Designing a minibinder against a Chitinophagaceae DUF6933 protein

The starting design is a 79-residue minibinder that lays two helices against a DUF6933 domain-containing protein from Chitinophagaceae, possibly a single domain of it. All structures and binding effects here come from computation, with nothing measured.

Target: MLIIRATQKLLNTSRLTASLHISQATEGQMLHSWYCSLLSTGFTGKLMVMYVHEPSLLSIICRGKTISGTWEEFKHRLPLLLKKFDFQSSFIESETGLADKYVVSKTNSRSMLAYINQMKIHLEIHSSRFDTYENISQDLLEESMMNYLYQTGNKSNSYRTAIEFWKDQNAIL

Starting design: DEEKRNERIVKVMIEQMDKLIEYFEENGPPKLDSGYIEFLLDAYADAVKKYFGHFKGNNEEVDKAMKSIEKLRELIKKQ

Co-folded model of the target and the binder:
């Protein structure tokens, strides 16, 4: 079961209420916690839903305006992105095989929200380069976020990407 | 308002470009295909034109942003 921490705007659009009782994430599952928010694309009225893994910032970008409307696409795209970046097959099967259900919660980390807000700015710049909303390549957007630099800890030179995070976890070959 | 939003967009862009330059100088660029790299740099150049070209009077920030884009192009070409 995955924990989906949705912004208030996404909860409202999805007609969902955040659960007050959150089951503890299963220990040993690394892909259990996700932030979820609406993503502006540069095309008026044409949004996407952005799923961002806590804490790696690995991102899955789905067409739609609600959690329920994008959930099947999220489940489909996640293993494809992991395979594209050479994640181990056993890791992919183990972690994505448990994504049958989710519980919705509120966001609870100011630092995660700050990263996500910056990422959304970069993503809108990239998506607005396409001729139409329909031509937006979600693959290119997801790949760009795999290489997004974020600071770890308090040291000014401590940057990493989602790829580097997962290499450190021995999930990538 | 729209002007403040545009300034924020450009500031975030410049900050990420500076982080990328620092990272590439220390570690080399990450393994990315050339299509993505070109798309990224073109998007930043277009954003500079779009968001700074309408602002009166601050050529130094435009010059700094364009220099950062050119620096990234050079670092990527050494790949």
């Amino acid at each position: 079961m995955l924990i989906i921490r949705a912004t208030q705007k996404l909860l409202n659009t999805s007609r969902l209420t955040a659960s007050l009782h959150i089951s503890q994430a299963t220990e040993g599952q690394m892909l259990h916690s996700w932030y979820c928010s609406l993503l502006s694309t540069g095309f008026t009225g044409k949004l996407m839903v952005m799923y961002v893994h806590e804490p790696s910032l690995l991102s899955i970008i789905c067409r739609g305006k609600t959690i329920s409307g994008t959930w099947e696409e999220f489940k489909h795209r996640l293993p494809l992105l992991l395979k594209k970046f050479d994640f181990q097959s056993s890791f992919i099967e183990s972690e994505t095989g448990l994504a049958d259900k989710y519980v919705v919660s509120k966001t609870n980390s100011r630092s995660m929200l700050a990263y996500i807000n910056q990422m959304k700015i970069h993503l809108e710049i990239h998506s607005s380069r396409f001729d139409t909303y329909e031509n937006i390549s979600q693959d290119l957007l997801e790949e760009s976020m795999m290489n997004y630099l974020y600071q770890t800890g308090n040291k000014s030179n401590s940057y990493r990407t989602a790829i580097e995070f997962w290499k450190d976890q021995n999930a990538i070959l | 308002d729209e002007e403040k939003r545009n300034e924020r967009i450009v500031k975030v862009m410049i900050e990420q470009m500076d982080k990328l330059i620092e990272y590439f100088e220390e570690n080399g660029p990450p393994k990315l295909d050339s299509g993505y790299i070109e798309f990224l740099l073109d998007a930043y150049a277009d954003a500079v034109k779009k968001y700074f070209g309408h602002f009166k009077g601050n050529n130094e920030e435009v010059d700094k942003a364009m220099k950062s884009i050119e620096k990234l192009r050079e670092l990527i070409k050494k790949q």

Binder helix 1 runs from target E124, I121 and I125, past H122, to a loop carrying Y148, L149 and Y159. Helix 2 lies against target H122, I125, H126, R129 and S144. Each candidate makes replacements in the parent sequence, meaning the best binder so far, and is compared with it.

1. I9L+Y36R. Binder I9 rests on target I121 and I125, and binder Y36 on target S144. Predicted binding is reduced, and the candidate has no reliable placement on the target. Moving a side-chain branch or trading a ring for a positive charge could each disturb the fit.

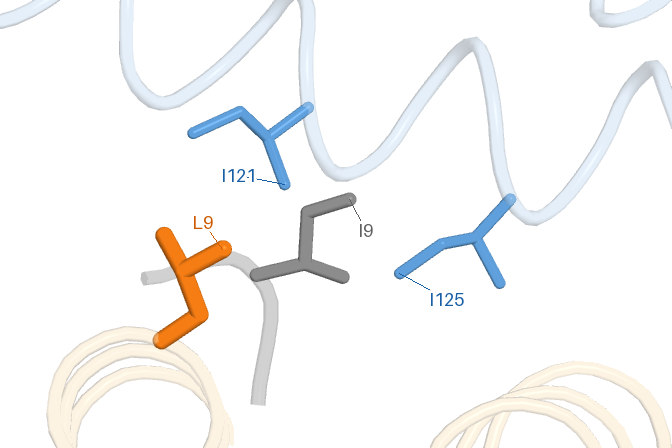
I9L overlaid on the parent pose near target I121 and I125, with the old side chain gray, the new one orange and target residues blue. Dashes in these pictures mark polar contacts in a single prediction; only those that persist from model to model count as bonds in the text.

2. M13Q+Y23M. In helix 1, M13 touches target I125, while Y23 lies against target L149 and E164 and hydrogen-bonds to the latter. The modelled interface deteriorates, leaving no dependable pose. Glutamine is a polar partner for isoleucine, and methionine cannot replace the hydroxyl's bond, so either may be responsible.

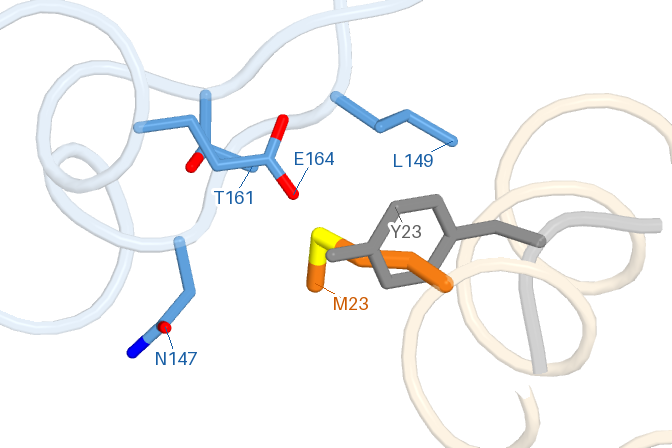
Y23M with target N147, L149, T161 and E164.

3. A43W. This small helix 2 residue sits against target R129. With tryptophan, predicted binding is reduced and the binder's placement becomes uncertain. The likely reason is that the helix passes too close to the target to admit a large ring.

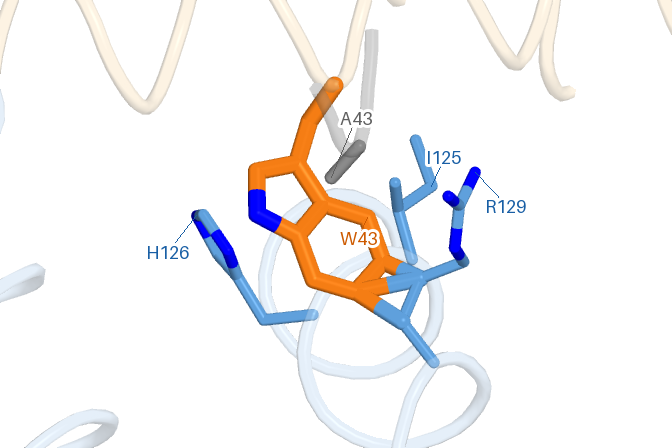
A43W beside target I125, H126 and R129.

4. Q16W+A43F. Binder Q16 contacts target H122 and Y148, and A43 contacts target R129. The modelled interface deteriorates, with no trustworthy complex. Crowding at 43 would fit candidate 3, although the bulky tryptophan at 16 may also contribute.

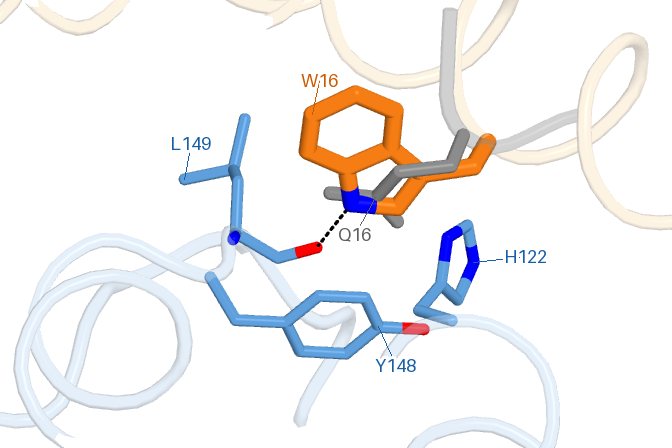
Q16W with target H122, Y148 and L149.

5. V12I+Y36D. V12 in helix 1 meets target I121 and H122, and Y36 in helix 2 meets target S144. Predicted binding is reduced, and no convincing pose emerges. As in candidate 1, a charge takes the place of the ring at 36, but extra bulk at 12 is also a possible cause.

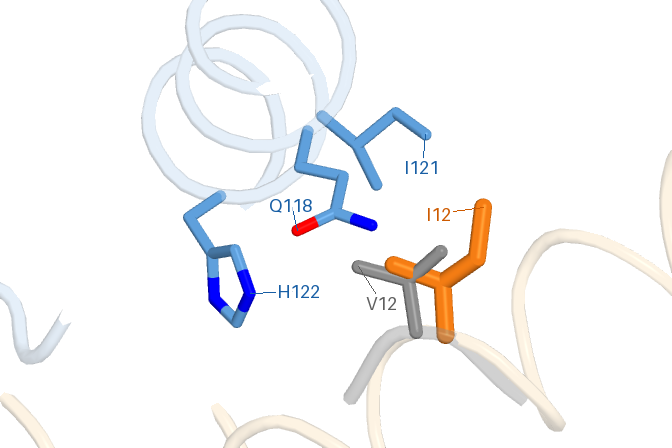
V12I overlaid on the parent pose near target Q118, I121 and H122.

6. R5G+F39Y. Binder R5 forms a salt bridge with target E124, and F39 nestles among target H126, R129 and F130. Here the modelled interface deteriorates and the pose is unreliable. Glycine removes the charge and tends to loosen helices, while tyrosine's hydroxyl may lack room; the effects cannot be separated.

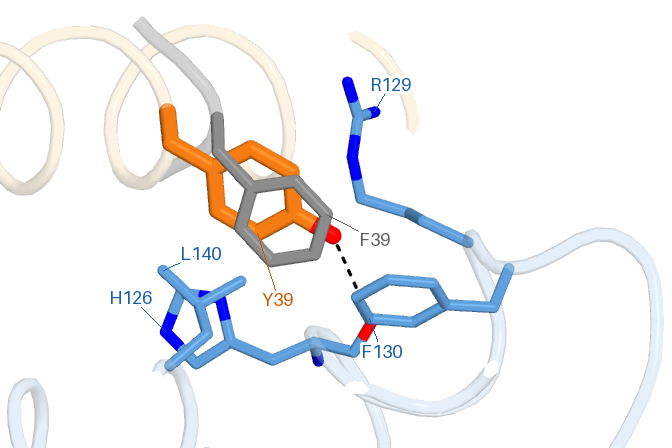
F39Y among target H126, R129, F130 and L140.

7. E22N. This helix 1 glutamate only grazes target N157 and Y159. Predicted binding is essentially unchanged, so the starting design remains the parent sequence. N22 makes no lasting contact, suggesting that this edge position contributes little.

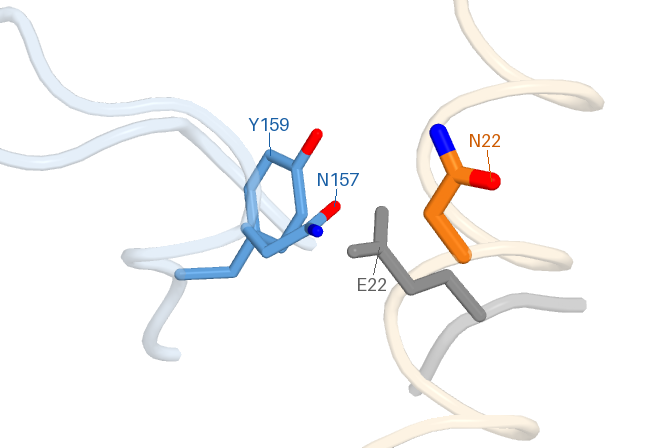
E22N near target N157 and Y159.

8. K19H+Y23M. Binder K19 leans on target Y159, and Y23 contacts target L149 and hydrogen-bonds to E164. The result is reduced predicted binding, without a credible pose. Sharing Y23M with candidate 2 casts suspicion on losing the E164 bond, though neither tests that replacement alone.

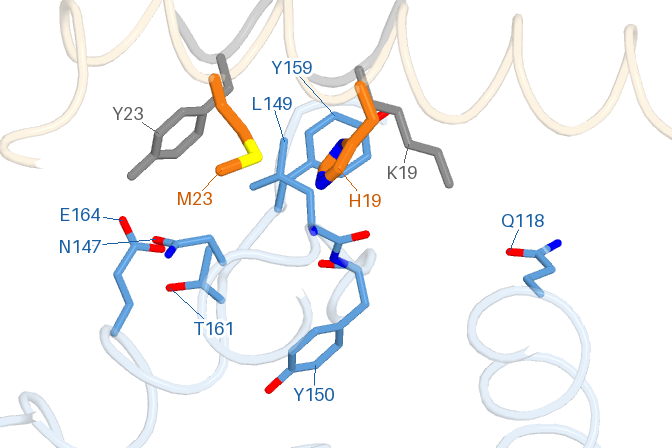
K19H+Y23M overlaid on the parent pose near target L149, Y159 and E164.

9. Y23R+L40M. Y23 engages target L149 and E164, while L40 in helix 2 touches target H126. The modelled interface improves greatly, and both replacements enter the parent sequence. R23 lies along target L149 and Y159, hydrogen-bonds to the Y159 backbone and forms a salt bridge with E164. M40 keeps the H126 contact. Elsewhere, binder A43 and Y44 gain target I125 and binder L32 gains F85, while the R5 salt bridge and I9's contact with I125 disappear. Arginine's long stem and charged tip plausibly suit this partly greasy, partly acidic site, but M40 may share the credit.

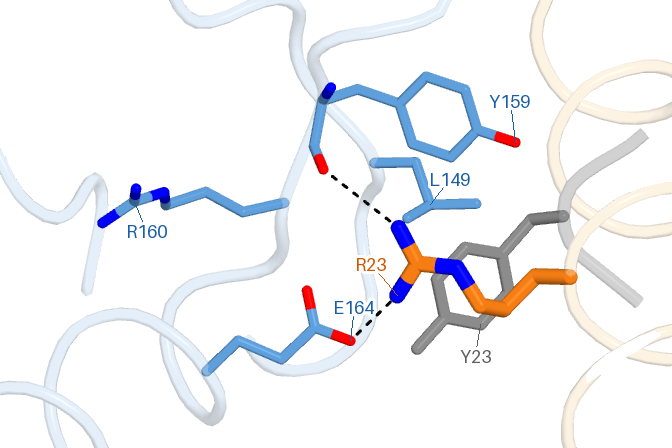
Y23R with target L149, Y159, R160 and E164.

10. K19F+L32H. Binder K19 now touches target L149 and Y159, and the loop residue L32 touches target F85. Predicted binding is reduced. F19 reaches the same partners as lysine, H32 holds no steady contact, and binder I9 loses target I121, although binder D42 gains R129. The ring seems to add little, and lost hydrophobic packing may contribute to the decline.

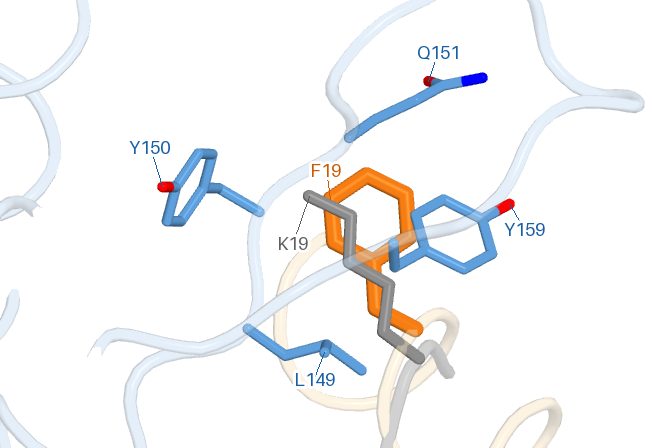
K19F near target L149, Y150, Q151 and Y159.

11. Y36Q. In this parent sequence, Y36 covers target E143, S144 and N147 and hydrogen-bonds to N147. The modelled interface deteriorates. Q36 retains only E143, and binder A43 loses target I125. A slim, flexible amide probably cannot cover this surface as a ring does.

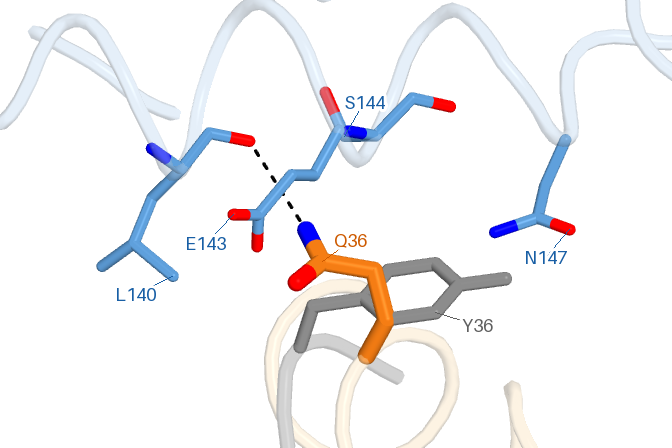
Y36Q with target L140, E143, S144 and N147.

12. K19A+E26Q. Binder K19 rests on target L149 and Y159, whereas E26, in a loop, has no regular partner. Predicted binding is improved, and both replacements are carried forward. A19 keeps lysine's partners, Q26 stays clear of the target, and binder L32 loses target F85. The contacts do not explain the gain. Alanine's preference for helices or removal of the charge at 26 might help.

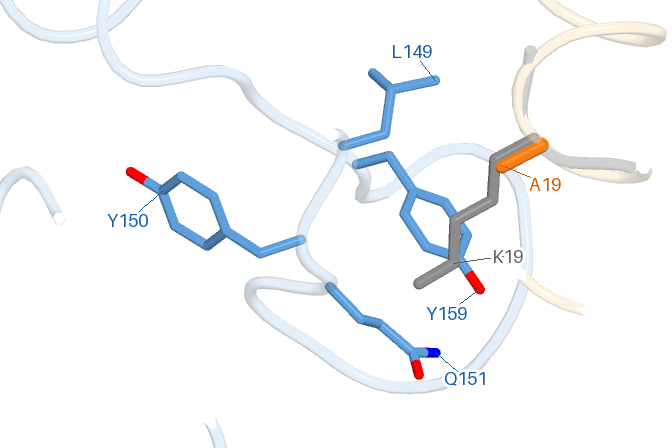
K19A near target L149, Y150, Q151 and Y159.

13. Y36F. Binder Y36 currently lies against target E143 and N147. Removing its hydroxyl leaves predicted binding about the same, and tyrosine is retained. F36 contacts target L140, E143 and S144, while binder F39 loses target H126. Taken with candidate 11, this suggests that the ring matters more than the hydroxyl.

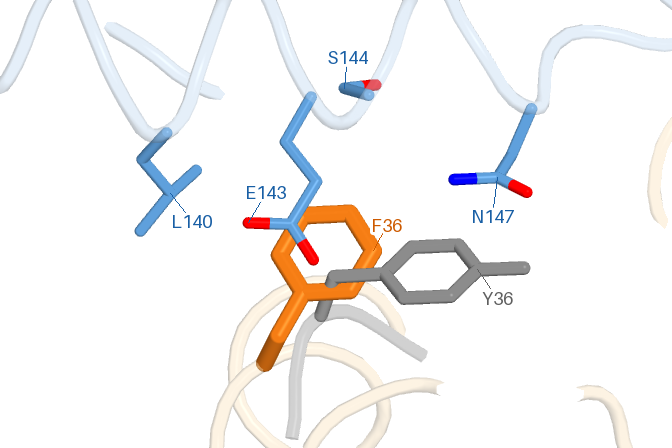
Y36F with target L140, E143, S144 and N147.

14. F39I. This helix 2 phenylalanine sits against target H126, R129 and F130. The modelled interface improves, and I39 joins the parent sequence. Isoleucine only brushes target H126, R129 and L140, but other contacts shift. Binder Y36 now hydrogen-bonds to target H122, V12 gains Q118 and E15 gains Y159, while V12 and Q16 leave H122 and M40 leaves H126. The smaller side chain may let both helices settle more favorably.

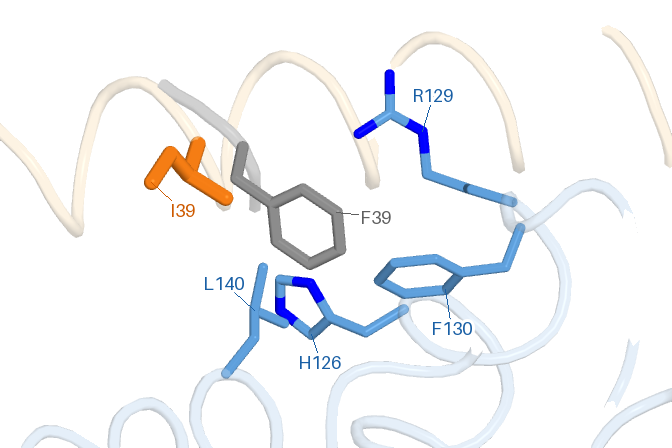
F39I among target H126, R129, F130 and L140.

15. L20V+E22D. In helix 1, L20 presses on target L149, and E22 just skims target N157. Predicted binding is roughly unchanged, and neither replacement is kept. V20 scarcely reaches target L149, and D22 grazes Y159. Binder V12 loses target Q118, and E15 loses its packing and hydrogen bond with Y159. These contacts seem dispensable, or their loss is offset in some unseen way.

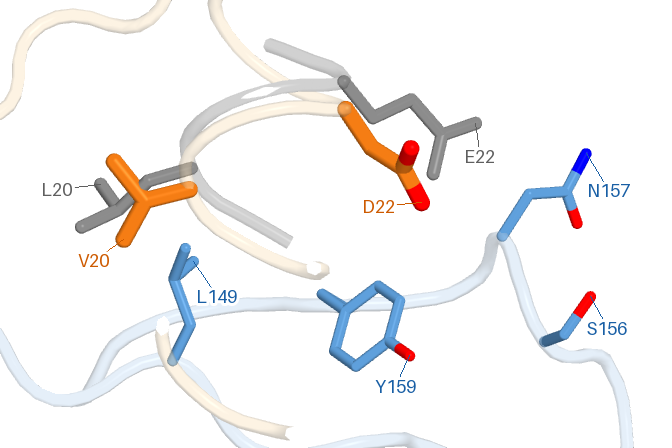
L20V+E22D near target L149, S156, N157 and Y159.

16. Y36Q+A47S. Binder Y36 hydrogen-bonds to target H122 and covers S144 and N147, while A47 touches target I125. The modelled interface deteriorates. Q36 again reaches only target E143, and S47 stays on I125. Binder I9 regains target I125, and V12 and Q16 regain H122, but V12 loses Q118, E15 loses packing on Y159 and R23 loses L149. Given candidate 11, removing the ring is the likelier cause, though serine may also suit its greasy neighbor poorly.

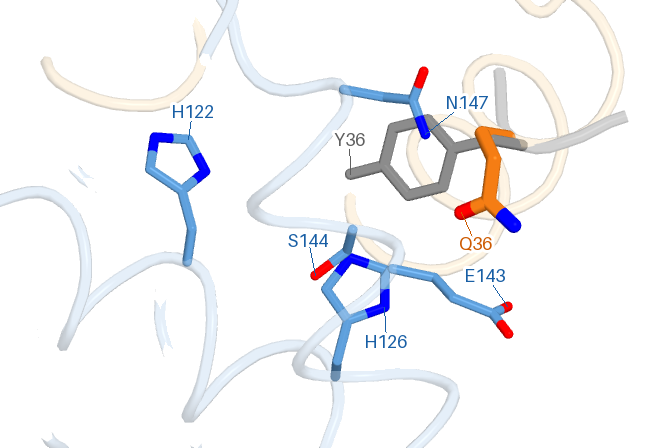
Y36Q with target H122, H126, E143, S144 and N147.

17. R8K+M13R. These helix 1 residues contact target I121 and I125, respectively. Predicted binding is sharply reduced, and no reliable pose remains. R8K is chemically mild, so suspicion falls on putting a charge against I125. That would agree with candidate 2, although position 13 is never changed alone.

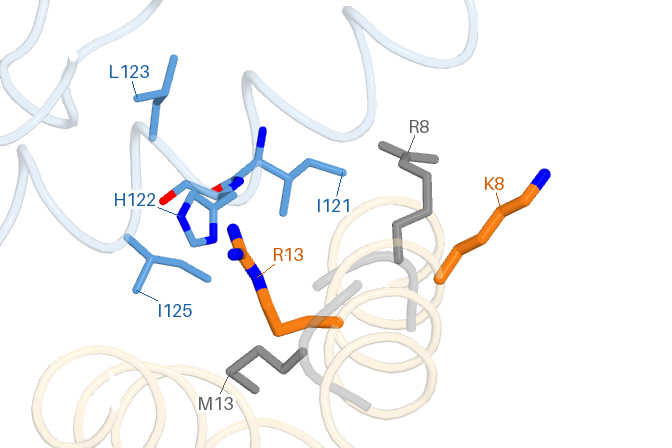
R8K+M13R overlaid on the parent pose near target I121, H122, L123 and I125.

The best design overall is candidate 14, carrying K19A+Y23R+E26Q+F39I+L40M. Its interface is modelled with confidence, and its predicted binding is greatly improved over the start.

Final design: DEEKRNERIVKVMIEQMDALIERFEQNGPPKLDSGYIEIMLDAYADAVKKYFGHFKGNNEEVDKAMKSIEKLRELIKKQ

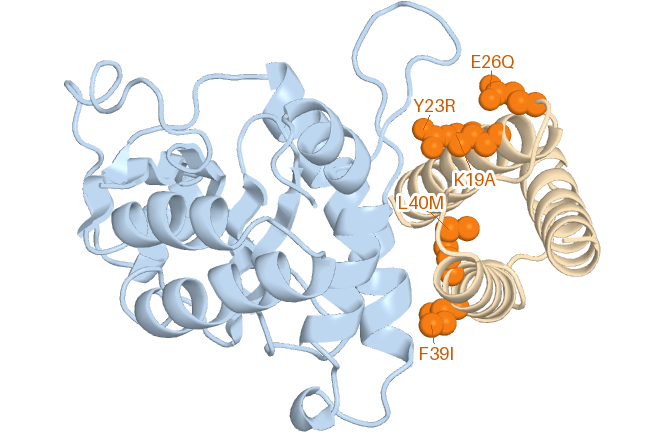
The final complex, with the target pale blue, the binder pale orange and side chains that differ from the start as orange spheres.

Against this target, the predictions favor nonpolar cover for target I121 and I125, supplied by binder I9, V12, M13, Y44 and A47. At the other end of helix 1, they favor R23, which pairs with target E164 and bonds to the Y159 backbone, with a small A19 against L149 and Y159. Both arrived in paired replacements, so their individual shares are uncertain. Binder Q16 adds a hydrogen bond to the target's L149 backbone.

On helix 2, the predictions favor an aromatic ring at 36, isoleucine over phenylalanine at 39, and a small residue at 43. In the final model, binder Y36, M40 and Y44 gather around target H122, with both tyrosines hydrogen-bonding to it, and binder D46 forms a salt bridge with target R129. Position 22 appears tolerant. The clearest things to avoid are a large ring at 43 and loss of the ring at 36. Polar or charged residues at 13 and methionine at 23 also look unfavorable, though that evidence comes only from paired replacements.